Target: a Vibrio acetyltransferase

Target sequence: MHYSLYHPSQAEEIKQLFLNTFSDSEGESEGLLVSNLAFDLMKNTEASKVEVYVATEESRIVGCILLSTMNFDSKASAYLLSPVAIATQYQGKGIGQALIGYALKELKEKGVELVMTYGDPNFYSKVGFQQVETSIIASPYPLTQPQGWLANSLNGNAFDTVLGKPVCVEVFNHPDLW

Starting binder sequence: MSRRSAASRPLTPAERAEARRLFREARRIARELARQRGGGYSSGLYLQQLAAAVQDDDDPQAALERLRQFVAELRRQL

A model of the two together, with the target as the first chain:
């Protein structure tokens, strides 16, 4: 298994990965929704604001994660981790955990301070995420599942300083996502 | 605790079918709760990320159990 940044020529293969994976798990309408979200991040968002990491086996992409900038007034260098897909037949093997771990190491080496995600605390705790109160790190919109607001400090800082409401890239500026 | 089941095994076809039913039910309940509460209940990003967890957890059986518990909690809110 090889982990790397994507090449922009892989965008259609990645779109198809998200379509197939989420269609298998949730049905076609959710597969289309997530595949379009990933494609908009790759094609319709300023490239300097998006990081795309892939897991590859024998030149085939079997996993992909996307991260995009979160802008806090504090100027903290921060990213949102979403979405995530591992090809159906490669699931349950820890490939996503390894891919996330790879991306976090690469981002840390680039000086990124904070990565946020909004998901299962039991899964993401295995790659260094922990729940944070929105009174400490605000979310872009009110959260329906606040137990899923998770932070990973890449520089070892405790969250002693309150971070106000961030701005995400445009595809996440929809309250019904949160 | 023993990690005997932590030897990673994929979900069976039956377990995967169960997970699909649970995700569809979670989205149905979330939409109903939004309707009852005047909107604002998200079915989007959290459920996408929960699906990612079930997809790739190094203990897929434990992840499926967390999905069962999550849906049971949503049912209690109805």
């Amino acid at each position: 298994m090889h982990y790397s940044l994507y090449h922009p020529s892989q965008a259609e293969e990645i779109k198809q990965l998200f379509l197939n994976t989420f269609s298998d798990s949730e049905g076609e309408s959710e597969g289309l929704l997530v595949s379009n979200l990933a494609f908009d991040l790759m094609k319709n968002t300023e490239a300097s604001k998006v990081e795309v990491y892939v897991a590859t086996e024998e030149s085939r992409i079997v996993g992909c994660i996307l991260l995009s900038t979160m802008n806090f007034d504090s100027k903290a260098s921060a990213y949102l981790l979403s979405p995530v897909a591992i090809a159906t037949q490669y699931q349950g093997k820890g490939i996503g955990q390894a891919l996330i771990g790879y991306a976090l190491k690469e981002l840390k080496e680039k000086g990124v301070e904070l990565v946020m995600t909004y998901g299962d605390p039991n899964f993401y705790s295995k790659v260094g995420f922990q729940q944070v109160e929105t009174s400490i790190i605000a979310s872009p919109y009110p959260l329906t599942q606040p137990q899923g607001w998770l932070a990973n400090s890449l520089n070892g800082n405790a969250f002693d300083t309150v971070l106000g409401k961030p701005v995400c890239v445009e595809v996440f500026n929809h309250p019904d996502l949160w | 605790m023993s990690r005997r089941s932590a030897a990673s095994r994929p979900l069976t076809p039956a377990e995967r079918a169960e997970a699909r039913r649970l995700f569809r039910e979670a989205r149905r309940i979330a939409r109903e709760l939004a309707r009852q509460r005047g909107g604002g209940y998200s079915s989007g990003l959290y459920l996408q990320q929960l699906a990612a967890a079930v997809q790739d957890d190094d203990d897929p059986q434990a992840a499926l159990e967390r999905l069962r518990q999550f849906v049971a909690e949503l049912r209690r809110q109805l």

All structures and effects described here come from computation, not from experiment.

## Design 1

Problem: The starting binder is the first template, the best design so far. What does p.Ala52Leu do in its second helix?

Solution: The substitution is predicted to be tolerated, without benefit, and is not kept. Leucine retains alanine's contact with target Val84 and also reaches target Phe123, but the added nonpolar contact seems to count for little.

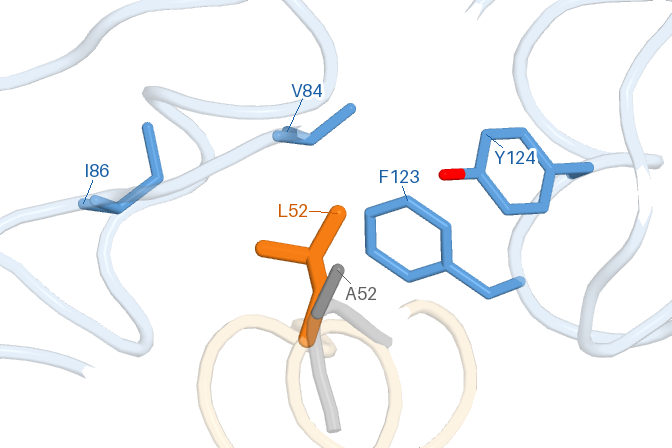
Binder p.Ala52Leu (old side chain gray, new orange) with target Val84 and Phe123 (blue). These views use one predicted model apiece and draw its polar contacts as dashes; some don't hold up in repeat predictions, and the text doesn't count them.

## Design 2

Problem: How do p.Arg20Glu, p.Arg24Leu and p.Arg27Phe fare together in helix 1?

Solution: They are predicted to be severely damaging, and the template stands. Binder Arg20 originally rests against target Asp24 and Ser25, while binder Arg27 forms salt bridges with target Glu26 and Glu30. The variant cannot be placed reliably, plausibly because it loses positive charge facing this acidic patch.

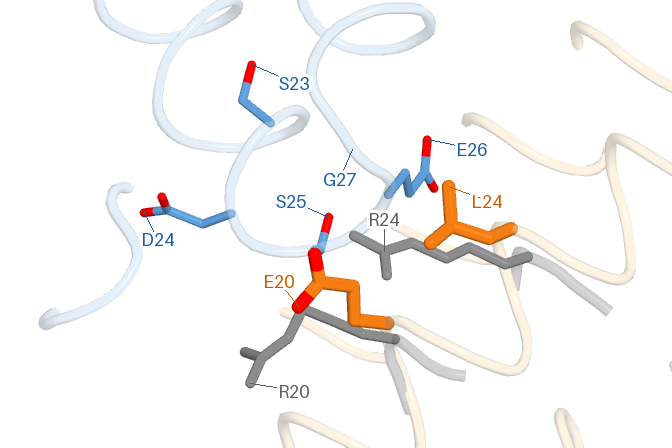
Binder p.Arg20Glu and p.Arg24Leu with target Asp24, Ser25 and Glu26.

## Design 3

Problem: What follows from p.Tyr41Phe and p.Asp57Ser in the loops, plus p.Phe70Tyr in helix 3?

Solution: The modelled interaction gets much weaker, so none is kept. In the template, these positions touch target Thr144, Phe123 and Gln145, respectively. Losing binder Asp57's salt bridge to target Lys126 may matter, but no dependable structure emerges and the effects cannot be separated.

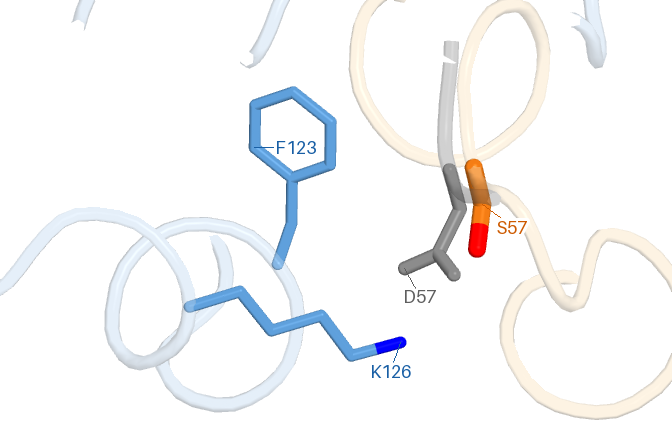
Binder p.Asp57Ser with target Phe123 and Lys126.

## Design 4

Problem: What happens with p.Gly44Arg, at the start of helix 2?

Solution: The modelled interaction gets much stronger, making this the template. Glycine only grazes target Asp176 and Leu177. Arginine forms backbone hydrogen bonds with both, a salt bridge with the aspartate and packing against the leucine. Binder Tyr41 also gains target Pro142 and Pro175. A long, positive side chain may suit this acidic and nonpolar loop, and replacing flexible glycine may steady the helix.

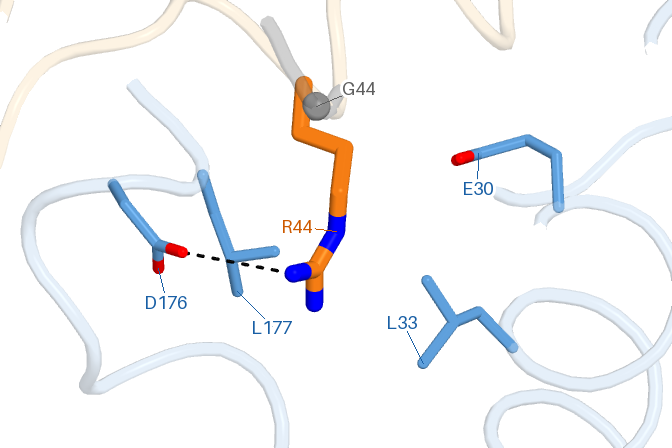
Binder p.Gly44Arg with target Glu30, Asp176 and Leu177.

## Design 5

Problem: What comes of combining p.Arg24Gln in helix 1 with p.Leu45His and p.Tyr46Ile in helix 2?

Solution: The set is predicted to be highly damaging and is dropped. Glutamine gains a hydrogen bond to target Glu26's backbone, but histidine loses leucine's contact with target Phe172, and isoleucine loses tyrosine's contact with target Gly148 and hydrogen bond to target Gln147. A polar ring in a hydrophobic pocket, a shortened neighbour, or both could be responsible.

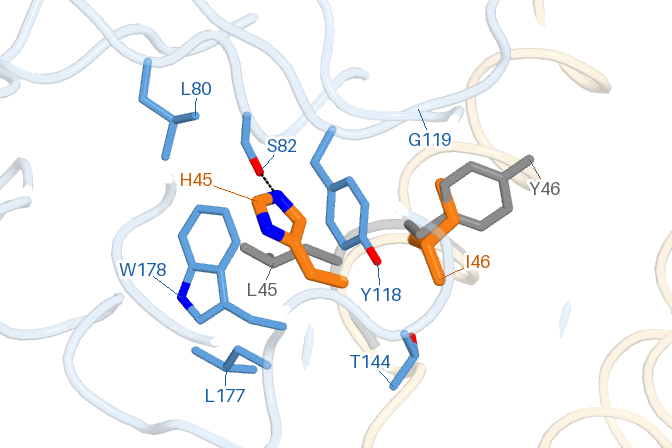
Binder p.Leu45His and p.Tyr46Ile with target Tyr118, Leu177 and Trp178.

## Design 6

Problem: How does p.Gln55Arg, late in helix 2, affect the template?

Solution: The modelled interaction gets weaker, so glutamine stays. Arginine preserves contacts with target Ser25, Gln91 and Gly92 and adds target Thr21, Phe22 and Val84. Elsewhere, binder Tyr41 loses target Pro175 and binder Tyr46 loses its hydrogen bond to target Gln147, which may outweigh the local gains.

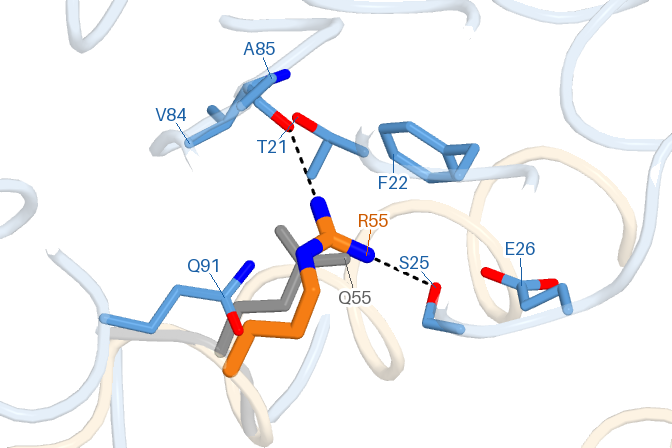
Binder p.Gln55Arg with target Thr21, Phe22, Ser25 and Gln91.

## Design 7

Problem: What do p.Arg37Ala in helix 1, p.Gly40Lys in the following loop and p.Gln49Met in helix 2 do together?

Solution: They are predicted to be advantageous, and all enter the template. Binder position 37 has no lasting contact either way, and position 40 keeps its backbone hydrogen bond with target Asp176. Methionine gives up glutamine's hydrogen bonds to target Leu81 and Thr117 and nestles against target Leu81 through Val84, Tyr118 and Tyr124. A flexible nonpolar chain plausibly suits this pocket, although its contribution is not isolated.

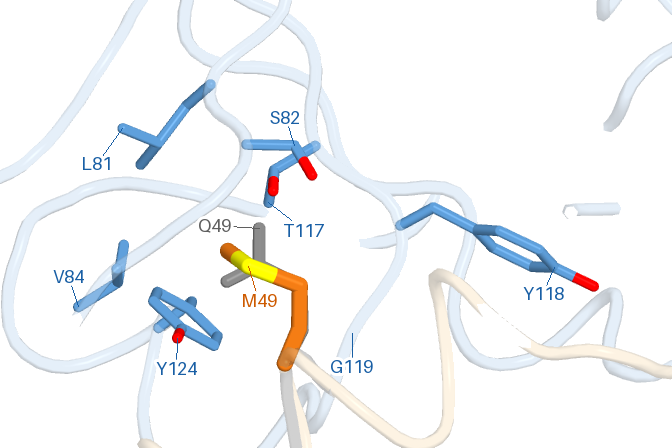
Binder p.Gln49Met with target Leu81, Val84, Tyr118 and Tyr124.

## Design 8

Problem: What is the effect of p.Gln55Trp in helix 2?

Solution: The modelled interaction gets stronger, and tryptophan joins the template. Glutamine's contact with target Gln91 gives way to packing against target Ser25 and a hydrogen bond to target Glu26, which binder Ala51 now also touches. Since arginine fared worse here, the benefit may come from the rigid indole ring and its NH donor rather than size alone.

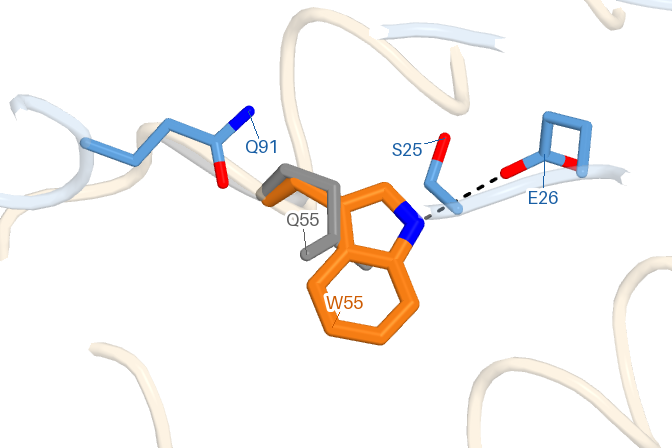
Binder p.Gln55Trp with target Ser25, Glu26 and Gln91.

## Design 9

Problem: How does p.Leu45Phe fare, early in helix 2?

Solution: It is predicted to be tolerated but no better, so leucine stays. Both side chains contact target Phe172, Leu177 and Trp178, and the ring adds target Leu80, Ser82 and Tyr118. Losses elsewhere, including binder Met49's contact with target Pro83, may cancel that gain.

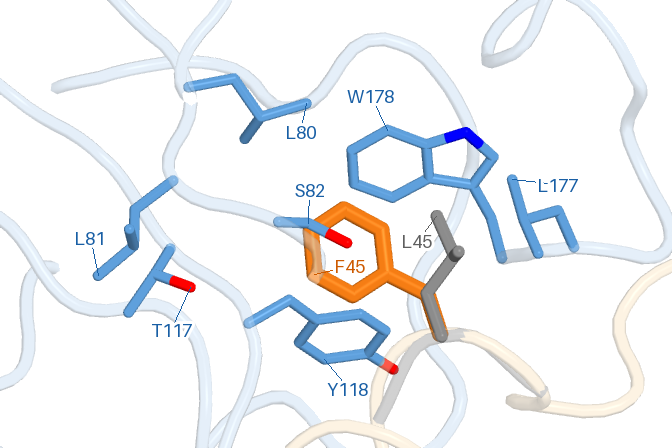
Binder p.Leu45Phe with target Leu80, Tyr118, Leu177 and Trp178.

## Design 10

Problem: What results from the loop substitution p.Tyr41Trp with the helical substitutions p.Arg44Leu and p.Arg66Met?

Solution: The modelled interaction gets far weaker, and the template is unchanged. Tryptophan loses tyrosine's hold on target Tyr141, Pro142 and Pro175. Leucine still touches target Leu177 but lacks the backbone hydrogen bond, and uncharged methionine cannot keep the salt bridge to target Asp120. Any of these losses could contribute.

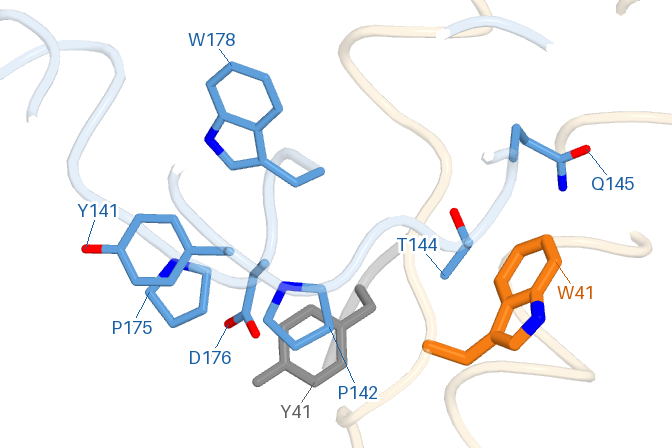
Binder p.Tyr41Trp with target Tyr141, Pro142 and Pro175.

## Design 11

Problem: What does p.Ala53Val do in helix 2?

Solution: It is predicted to be strongly damaging, so alanine remains. Alanine fits against target Asp120, Phe123 and Tyr124, whereas valine keeps only the aromatic pair. Binder Arg44 gains salt bridges, but binder Arg27 and Trp55 lose hydrogen bonds to target Glu26. The site may be too tight for branched valine, which also favors helices less.

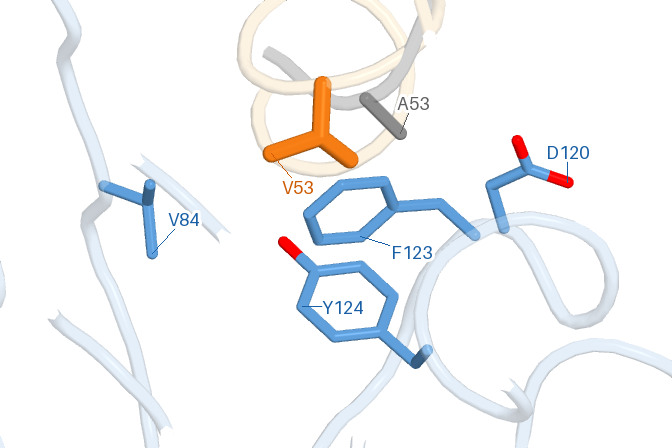
Binder p.Ala53Val with target Asp120, Phe123 and Tyr124.

## Design 12

Problem: What happens with p.Ser43Tyr, just before helix 2?

Solution: The modelled interaction gets much weaker, and serine is retained. Serine hydrogen-bonds to target Thr144 and Gln145, while tyrosine finds no stable partner. The binder shifts, and its Tyr41 and Ser42 lose contacts too, suggesting that this loop cannot seat a bulky ring here.

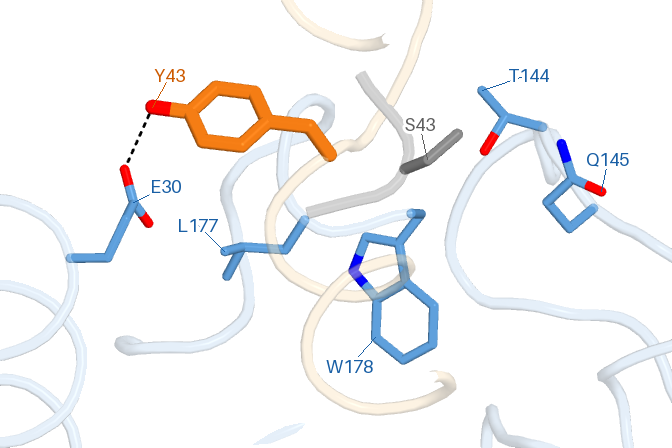
Binder p.Ser43Tyr with target Thr144 and Gln145.

## Design 13

Problem: How does the template respond to p.Phe70Ile in helix 3?

Solution: The modelled interaction is essentially unchanged, and the substitution is not adopted. Isoleucine loses the ring's contact with target Gln145, but binder Gln77 gains a hydrogen bond to that residue, perhaps compensating.

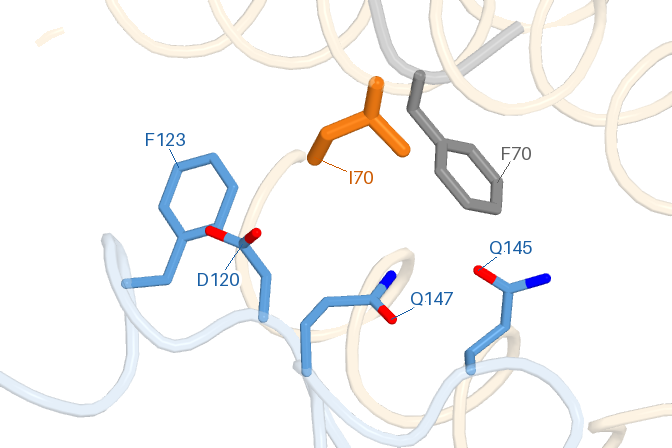
Binder p.Phe70Ile with target Gln145 and Gln147.

## Design 14

Problem: What is the effect of p.Ser42Met, in the loop before helix 2?

Solution: It is predicted to be tolerated, with no advantage, so the template stands. Methionine trades serine's side-chain hydrogen bond to target Asp176 for packing against it. Their backbone hydrogen bond survives, which may explain why either side chain serves.

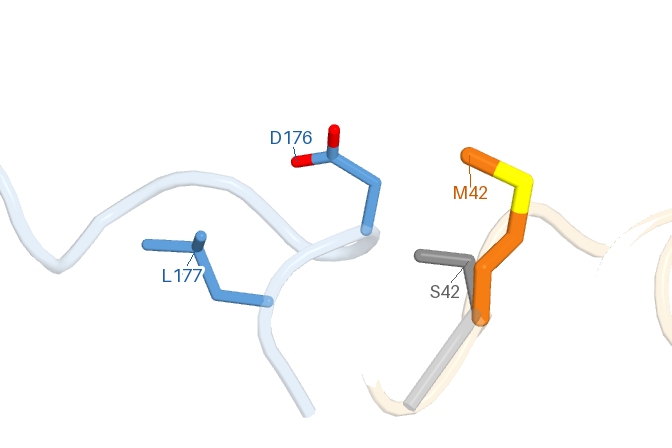
Binder p.Ser42Met with target Asp176 and Leu177.

## Design 15

Problem: How does the loop substitution p.Tyr41Phe fare alongside p.Gln48Val and p.Asp56Tyr in helix 2?

Solution: The combination is predicted to be very damaging and is discarded. Phenylalanine gains target Thr144 but loses target Tyr141 and Pro175, while valine keeps target Val34 and adds target Phe22. Binder Tyr56 packs more widely than aspartate but loses its hydrogen bonds to the backbone of target Gly92 and Gly96. That site may prefer a small carboxylate, though no single substitution can be blamed.

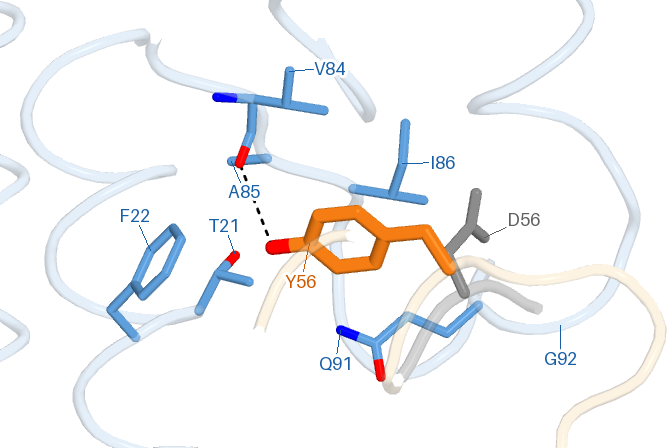
Binder p.Asp56Tyr with target Val84, Ile86, Gln91 and Gly92.

## What the predictions favor

Design 8 is best overall, with a much stronger modelled interaction than the starting binder. It carries p.Arg37Ala, p.Gly40Lys, p.Gly44Arg, p.Gln49Met and p.Gln55Trp.

Final sequence: MSRRSAASRPLTPAERAEARRLFREARRIARELARQAGGKYSSRLYLQMLAAAVWDDDDPQAALERLRQFVAELRRQL

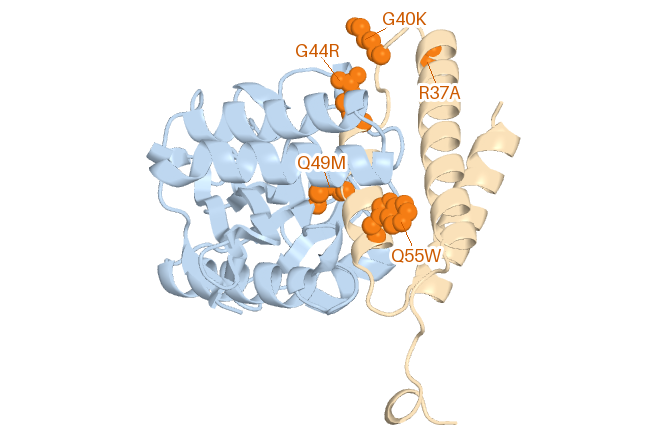
The final complex, with the target pale blue, the binder pale orange and substituted side chains as orange spheres.

Binder helix 2 and the preceding loop carry most of the interface. There, single substitutions favor arginine at 44, tryptophan at 55, a small hydrogen-bonding serine at 43 and compact alanine at 53, with either leucine or phenylalanine at 45. Extra bulk at 42 or 52 brings no predicted gain, and the ring at 70 in helix 3 appears replaceable.

Less certainly, grouped substitutions favor methionine at binder position 49, tyrosines at 41 and 46, aspartates at 56 and 57, and arginines facing target Asp24, Glu26, Glu30 and Asp120. The predictions argue against enlarging binder residues 43 or 53, placing arginine at 55, or stripping positive charge from the target-facing side of helix 1.